# Designing a nanobody against tubulin-specific chaperone A

The target is tubulin-specific chaperone A from Cyclostomata: EMDPRQRQLKIKTGVVKRIAKETTMYKLELTQQEEKVEKMKTEGDEYMLKKQIEVLQEAKMMIPDCERRLAAAHGDLSQLVENEEDLADTEEYQAAIAILKEVKLESK

The binder starts as this nanobody, numbered sequentially along its chain: QVQLVESGGGLVQPGGRLRLSCAASGFTFSRFMMQWYRQSPGTERELVAAITGTGTVTDYGDSVKGRFTISRDNAKTTVYLEMNSLKPEDTATYYCSARLYPNEYWGRGTQVTVSS

Modelled complex:
């Protein structure tokens, strides 16, 4: 049976990892849609360009929510790590530290 | 109401192929990332594959990379999982998932059994 605190570290670490990956995927999708719009501008098809701009705007809508979720999950895990230094020897604690260092929050 | 309904599971021999489908309704399908997860008895659910709303960006779990392909058809509001070179280790209940911030939605799952 796992220590409840170790279980919480594992769960919150997983949440940060998942949201960070989702955010990266959405940002890559946005970049690809931006490139597609720029390419269509040189092709001169106004109808297709308007449709592609709509797709681009939908991709943009996902970014602020992902970044907000990531910051909240990162802060939640950070606080748990600060409160449970007694667990520093555990794999769960060390994994939490690693993901907190790996994930970069948007600032400014 | 959001609904996710998986289908296409079954019994297959090692090395075989299956195609899973997940029919989605109740939300703006083309905007949101869709995922496949799987779970064997006694284990935690693990990510199998994920695909962004336009279908242009994908991710895969390490154990299935190169063997499984996720895709989507936004006109049919359906996400697919093509499974090739199936192994006994792939035996699990497969779930379709959508994250519509702040909520997470799941289907009831479809069983895949790989056995000789």
């Amino acid at each position: 049976e796992m220590d409840p605190r170790q279980r919480q570290l594992k769960i919150k670490t997983g949440v940060v990892k998942r949201i960070a990956k989702e955010t990266t995927m959405y940002k890559l999708e946005l970049t690809q849609q931006e490139e597609k719009v720029e390419k269509m501008k040189t092709e001169g098809d106004e109808y297709m360009l308007k449709k592609q701009i709509e797709v681009l705007q939908e991709a943009k809508m996902m970014i602020p929510d992902c970044e907000r979720r990531l910051a909240a999950a990162h802060g939640d895990l950070s606080q748990l790590v600060e409160n449970e230094e007694d667990l520093a020897d555990t794999e769960e604690y060390q994994a939490a530290i690693a993901i907190l260092k790996e994930v970069k929050l948007e600032s400014k | 109401q959001v609904q996710l309904v998986e289908s296409g599971g079954g019994l297959v021999q090692p090395g075989g192929r299956l195609r899973l489908s997940c029919a989605a309704s109740g939300f703006t399908f083309s905007r949101f990332m869709m995922q496949w997860y799987r779970q064997s008895p006694g284990t935690e659910r693990e990510l199998v594959a994920a695909i962004t709303g336009t279908g242009t960006v994908t991710d895969y779990g390490d154990s299935v990379k190169g063997r499984f392909t996720i895709s989507r058809d936004n006109a049919k509001t359906t996400v697919y999982l093509e499974m090739n070179s199936l192994k006994p280790e792939d035996t699990a209940t497969y779930y379709c998932s959508a994250r519509l911030y702040p909520n997470e939605y799941w289907g009831r799952g479809t069983q895949v059994t790989v056995s000789s």

All structures and binding effects here are computational predictions, with no experimental measurements behind them.

1. Does Thr52→Asp/Tyr101→Ser enhance affinity, reduce it, or leave it alone? The nanobody's Thr52, in CDR2, lies against the target's Met25 and Glu29 and hydrogen-bonds to that glutamate, while Tyr101, in CDR3, rests on the target's Asp65 and Arg69. Predicted affinity falls sharply, and no reliable bound arrangement emerges. An aspartate may repel Glu29, and serine gives up a broad aromatic surface, but either change could be responsible.

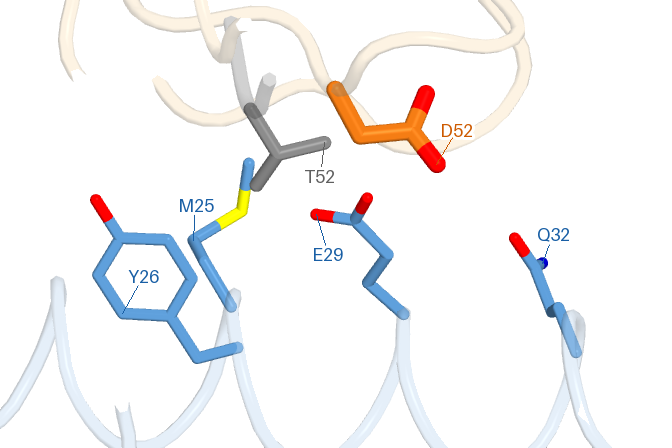
Thr52→Asp beside the target's Met25, Tyr26, Glu29 and Gln32, with the old side chain in gray, the new one in orange and target residues in blue. The close-ups each come from a single predicted structure, whose polar contacts are dashed; the text follows the consensus of the predictions, so the two can differ.

2. Should Met33→Arg go into an affinity-maturation round? Met33, in CDR1, nestles among the target's Glu22, Met25 and Tyr26, and its backbone hydrogen-bonds to Tyr26. No, it is predicted to undermine binding badly, leaving the nanobody without a convincing placement. Although arginine could in principle pair with Glu22, burying its charge beside Met25 and Tyr26 probably costs too much.

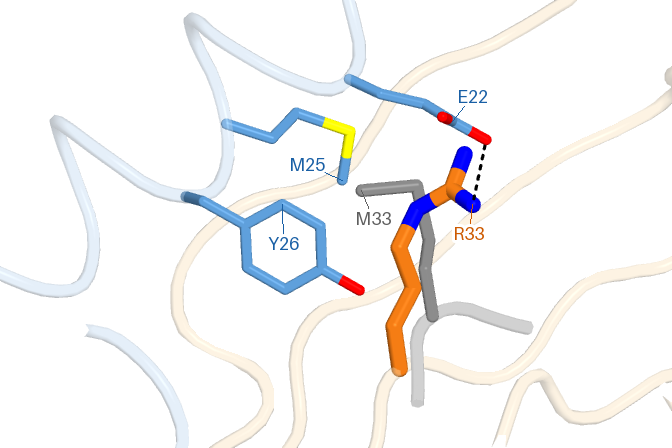
Met33→Arg with the target's Glu22, Met25 and Tyr26.

3. Does Phe32→Val help, hurt or make no difference? The ring of this CDR1 phenylalanine leans on the target's Met62. The change hurts predicted binding a great deal. Valine makes no lasting contact with the target, the binder's Arg31 also loses Met62, and the Met33 backbone bond to Tyr26 disappears. The ring seems to support the surrounding loop as well as making its own contact.

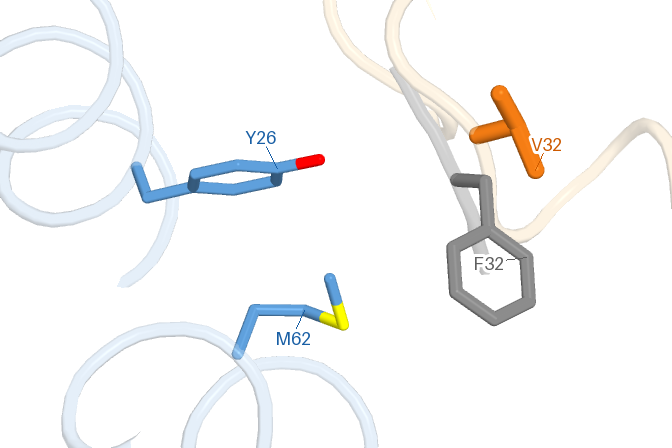
Phe32→Val with the target's Tyr26 and Met62.

4. Does Phe32→Tyr/Met33→Phe reduce binding? These CDR1 neighbors cover the target's Met62 and its Glu22, Met25 and Tyr26 patch, respectively. Yes, computed binding drops steeply, and the complex cannot be modelled with confidence. A rigid ring at 33 may not fit where flexible methionine does, or the added hydroxyl at 32 may be unwelcome. The pair cannot separate these explanations.

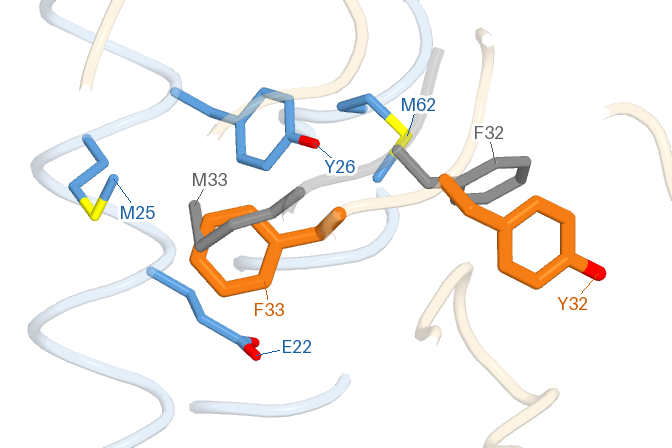
Phe32→Tyr and Met33→Phe with the target's Glu22, Met25, Tyr26 and Met62.

5. Is Arg31→Phe affinity-enhancing, affinity-reducing or neutral? Arg31, in CDR1, lies against the target's Met62. The mutant is predicted to be strongly affinity-reducing, with no dependable binding geometry. Phenylalanine is often a good partner for methionine, but the target's Glu58 is also nearby, so this spot may need a long, positively charged side chain.

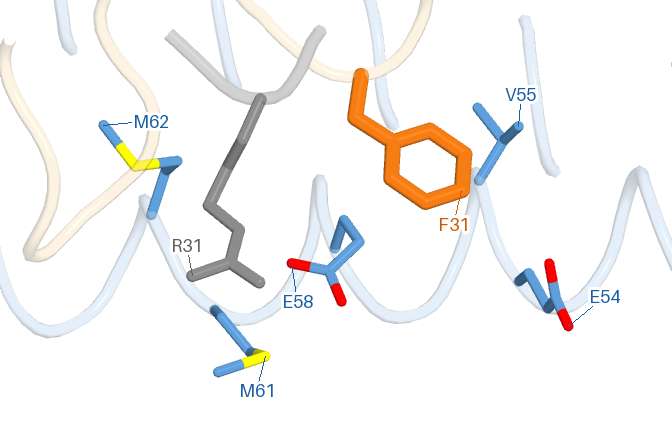
Arg31→Phe with the target's Glu54, Val55, Glu58, Met61 and Met62.

6. Does Ser30→Asp belong in a maturation round? This CDR1 serine has no consistent contact with the target. No, the prediction is far poorer, and the nanobody finds no credible position. Lost contacts cannot explain this. The new negative charge might repel the target's Glu58 or disturb the loop's shape.

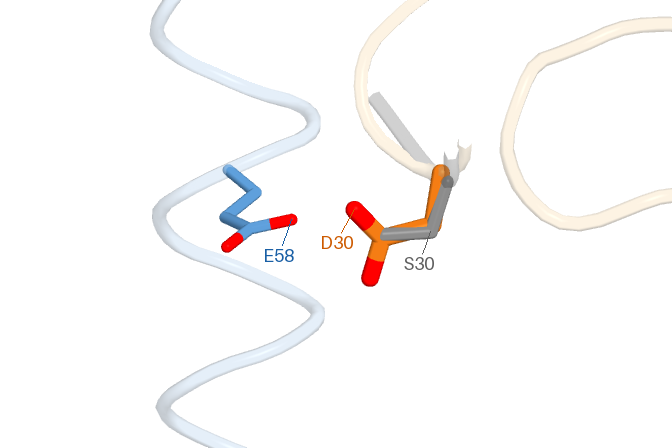
Ser30→Asp, overlaid on the earlier design's pose, with the target's Glu58.

7. How does Asp59→Tyr/Arg99→Lys rate: helpful, harmful or neutral? Asp59, at the end of CDR2, touches the target's Lys21 and Met25. Arg99, in CDR3, forms a salt bridge with the target's Glu22 and sits near the like charges of Arg18 and Arg69. The pair is predicted to be harmful. Tyrosine keeps the same partners, and lysine keeps the salt bridge, still close to Arg18. The binder's Gln35 gains a hydrogen bond to Glu22 and its Leu100 reaches Met62, but Arg31 and Phe32 lose Met62, and Met33 loses its backbone bond. That loosening of CDR1 may outweigh the gains.

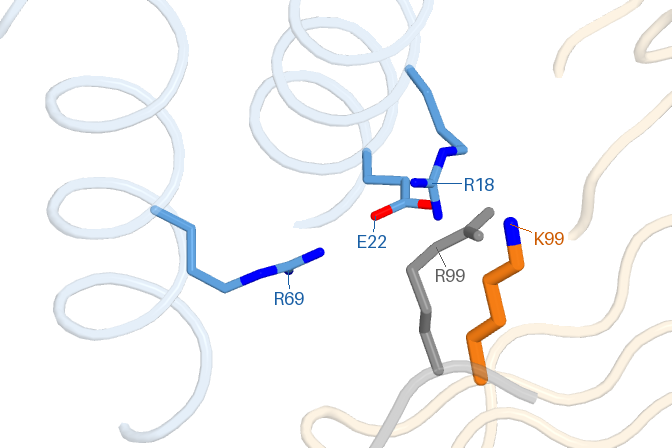
Arg99→Lys with the target's Arg18, Glu22 and Arg69.

8. Does Asp59→Asn alone weaken binding? The aspartate sits against the target's Lys21 and Met25, and asparagine offers nearly the same shape without the charge. Yes, predicted binding is weaker. Asparagine touches both residues too, and the binder's Arg99 and Leu100 gain contact with Arg18 and Met62, respectively. Yet CDR1 loses the same contacts as in the previous mutant. A negative charge near the target's Lys21 and Arg18 may help keep the whole nanobody aligned.

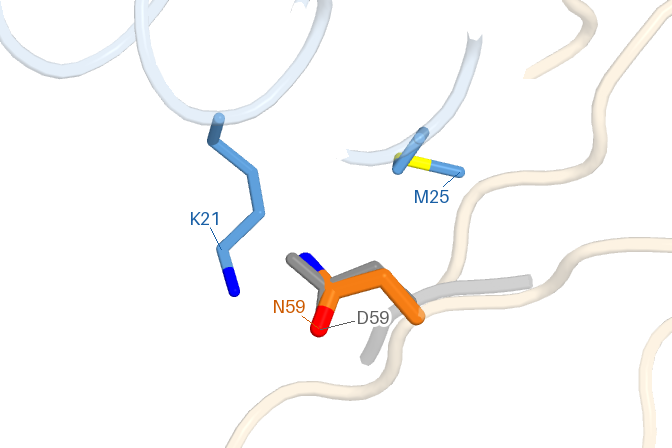
Asp59→Asn with the target's Lys21 and Met25.

9. How should Ala50→Ile/Gly53→Asn be classed for affinity? Both sit in CDR2, where Ala50 just grazes the target's Met25 and the Gly53 backbone hydrogen-bonds to Glu29. It is strongly affinity-reducing in the prediction. Isoleucine presses against Glu22 and Met25, but asparagine only brushes Glu29, and the nanobody shifts. Its Tyr101 now meets Met62, while Arg31 and Phe32 let go of that residue and the Met33 backbone bond breaks. Extra bulk at either position could be displacing the binder.

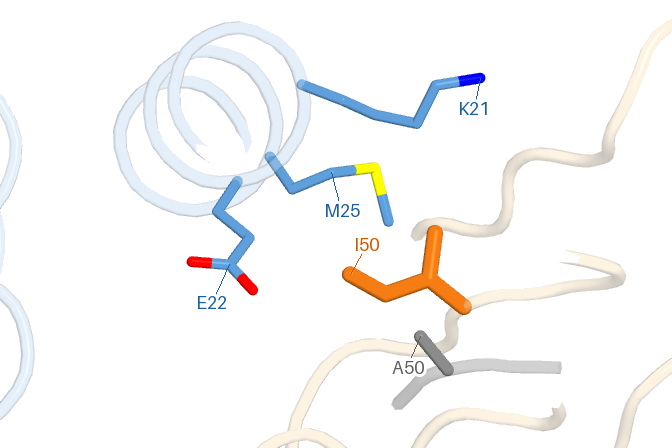
Ala50→Ile with the target's Lys21, Glu22 and Met25.

10. Should Val57→Ile/Tyr101→Glu go forward into maturation? Val57, in CDR2, lies across the target's Met25, Leu28 and Glu29, and Tyr101 rests on Asp65 and Arg69. Yes, the pair is predicted to boost binding, and it replaces the starting design as the running best. Isoleucine keeps valine's contacts and extends to Gln32, while the binder's Arg99 settles against Arg69. Glu101 touches Asp65 despite their like charges, a cost that the target's nearby Arg68 and Arg69 may offset. Neither change can be credited separately.

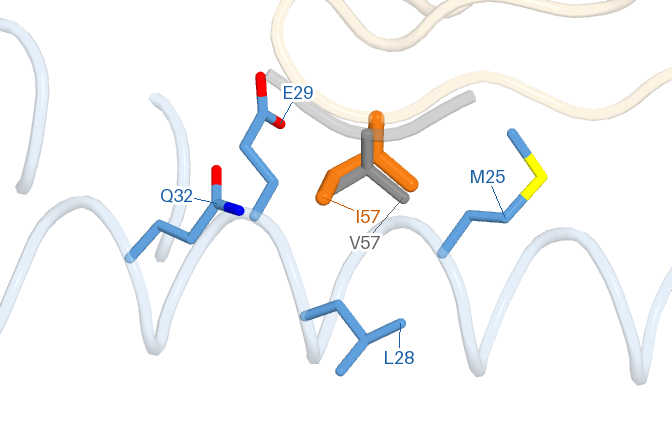
Val57→Ile with the target's Met25, Leu28, Glu29 and Gln32.

11. Does Thr52→Val help, hurt or do nothing? Thr52 contacts the target's Met25 and hydrogen-bonds to Glu29, and valine would put a methyl in place of its hydroxyl. It helps predicted binding and joins Ile57 and Glu101 in the running best. Valine gives up the hydrogen bond but stays against both residues, and the binder's Arg31 now reaches Glu58. Since Gly53 and Thr54 also hydrogen-bond to Glu29, the hydroxyl was probably dispensable, and a nonpolar group may suit Met25 better.

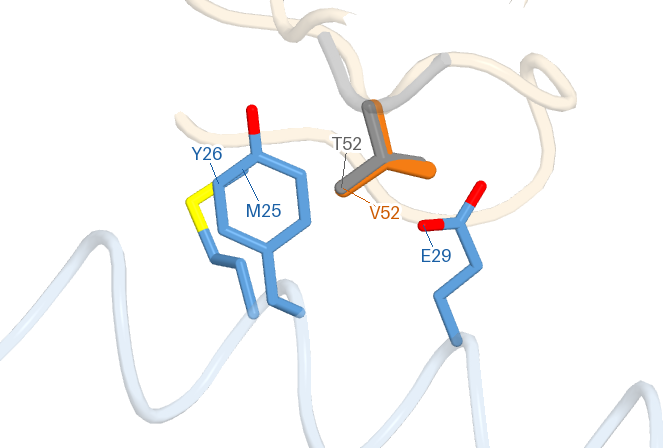
Thr52→Val with the target's Met25, Tyr26 and Glu29.

12. Does Arg31→Lys/Ala50→Val reduce binding? In the running best, Arg31 stretches along the target's Glu58, Met61 and Met62 and forms a salt bridge with Glu58, while Ala50 skims Arg18 and Met25. Yes, predicted binding falls a long way, with no trustworthy model of the complex. Lysine keeps the charge but lacks arginine's reach and flat, hydrogen-bonding tip, and valine may crowd position 50. Either could account for the loss.

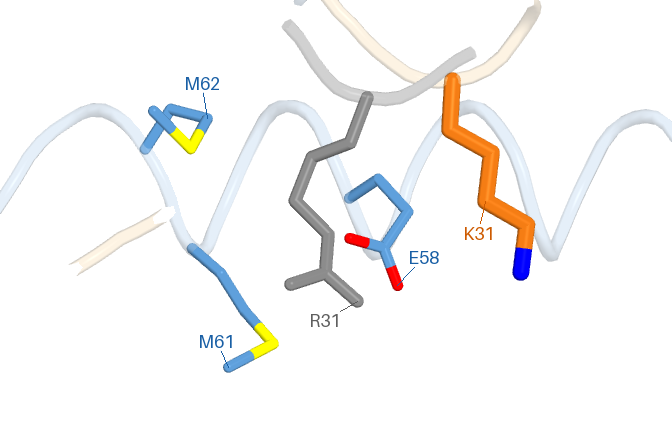
Arg31→Lys with the target's Glu58, Met61 and Met62.

13. Is Thr54→Arg/Thr56→Ser a gain, a loss or neutral for affinity? In CDR2, Thr54 hydrogen-bonds to the target's Glu29 through both backbone and side chain and touches Gln33, while Thr56 hydrogen-bonds to Gln32. It is a large predicted loss. Arg54 lies along Glu29 and Val55 and pairs with Glu58, which the binder's Arg31 gives up. Ser56 makes only glancing contact, and Gly53 loses its bond to Glu29. A new salt bridge from Asp59 to Lys21 and closer contact between Ala50 and Met25 apparently cannot replace the CDR2 hydrogen bonds.

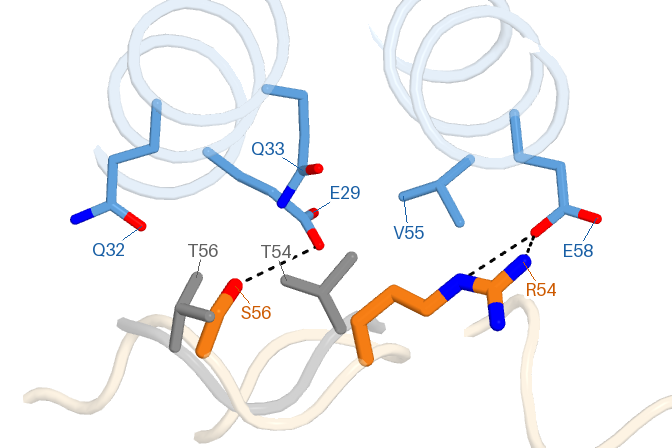
Thr54→Arg and Thr56→Ser with the target's Glu29, Gln32, Gln33, Val55 and Glu58.

14. Is Arg31→Tyr/Gln35→Asn worth including in maturation? Arg31 pairs with the target's Glu58 and covers Met61 and Met62, while Gln35, at the end of CDR1, hydrogen-bonds to Glu22. No, it is expected to undermine binding severely. Tyrosine retains only contact with Glu58, without the salt bridge, and the shorter asparagine loses Glu22 and merely grazes Arg18. In CDR2, Gly53 loses its bond to Glu29 and Thr54 leaves Gln33, suggesting that the disturbance spreads between loops.

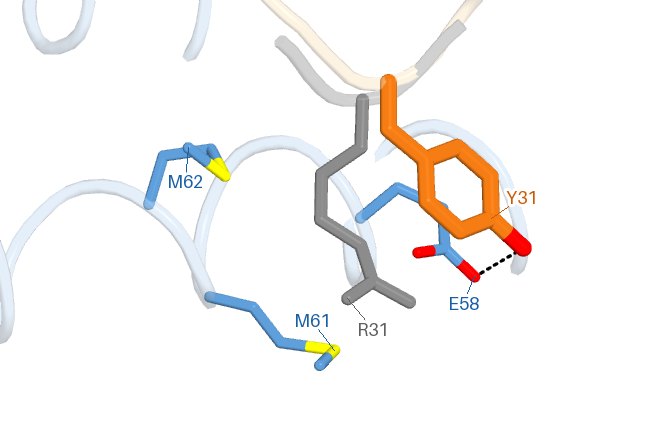
Arg31→Tyr with the target's Glu58, Met61 and Met62.

15. Does Glu101→Trp rate as helpful, harmful or neutral? In the running best, Glu101 forms salt bridges with the target's Arg68 and Arg69 while sitting near Asp65. The computed effect is very harmful. Tryptophan still lies against Arg69, but the salt bridges vanish, the binder's Arg99 comes close to the like-charged Arg18, and Gly53 loses its bond to Glu29. Charge pairing seems more valuable here than a large aromatic surface.

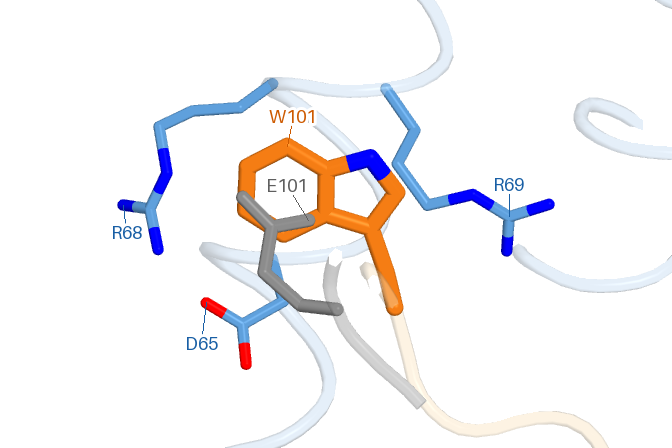
Glu101→Trp with the target's Asp65, Arg68 and Arg69.

16. Does Ala50→Trp weaken binding? The small CDR2 alanine makes only faint contact with the target's Arg18 and Met25. Yes, predicted binding is far weaker, and no well-defined complex forms in the model. There is probably too little room for the ring. The isoleucine and valine mutants fit that reading, although both carried another change.

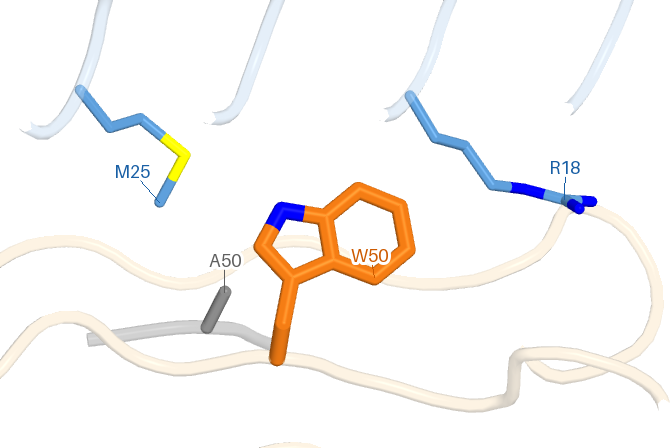
Ala50→Trp with the target's Arg18 and Met25.

17. Does Val52→Asn/Asp59→Glu raise affinity, lower it or leave it unchanged? Val52 sits against the target's Met25 and Glu29, while Asp59 now forms a salt bridge with Arg18 and touches Lys21 and Met25. It lowers predicted affinity greatly, and the nanobody's placement becomes uncertain. Asparagine puts a polar group beside Met25, and glutamate may be too long for aspartate's place. Their effects cannot be told apart.

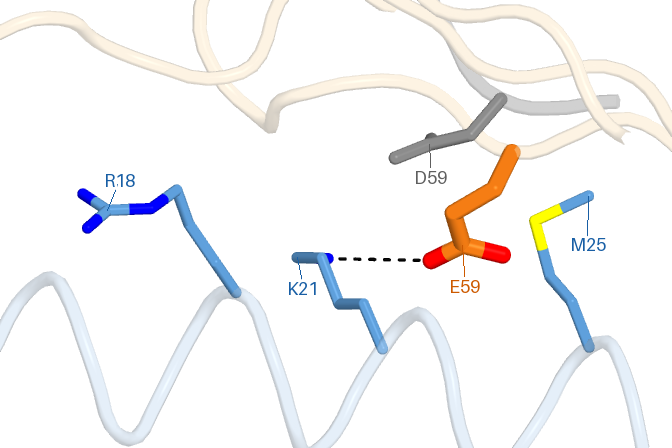
Asp59→Glu with the target's Arg18, Lys21 and Met25.

The best design overall carries Thr52→Val/Val57→Ile/Tyr101→Glu, and it is predicted to bind better than the start, with a confidently modelled interface: QVQLVESGGGLVQPGGRLRLSCAASGFTFSRFMMQWYRQSPGTERELVAAIVGTGTITDYGDSVKGRFTISRDNAKTTVYLEMNSLKPEDTATYYCSARLEPNEYWGRGTQVTVSS

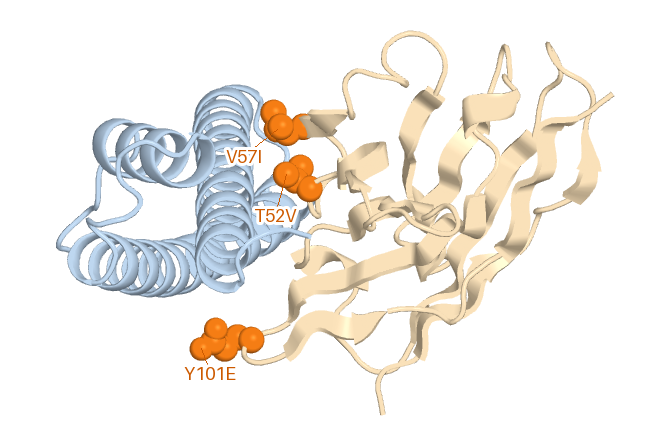
The final complex, with the target in pale blue, the binder in pale orange and the side chains that differ from the start as orange spheres.

What does this target want from a binder? On its helical surface, the predictions favor nonpolar side chains of moderate size around Met25, supplied by the binder's Met33, Val52 and Ile57, with a small alanine at 50. The aromatic Phe32 covers the target's Met62. Hydrogen bonds frame these contacts: the binder's Gly53 and Thr54 hold Glu29, Thr56 holds Gln32, Gln35 holds Glu22, and the Met33 backbone holds Tyr26.

Around that center, the predictions favor matched charges. The binder's Arg31 and Arg99 pair with the target's Glu58 and Glu22. Its Asp59 pairs with Arg18, which framework Leu47 also touches, and its Glu101 pairs with Arg68 and Arg69.

The clearest things to avoid, judging from single changes in the binder, are an aspartate at 30, an aromatic ring in place of Arg31 or Glu101, a smaller side chain at 32, a positive charge at 33, bulk at 50 and loss of the charge at 59. Paired changes also argue, less directly, against aspartate or asparagine at 52 and against disturbing the CDR2 hydrogen bonds from positions 53, 54 and 56.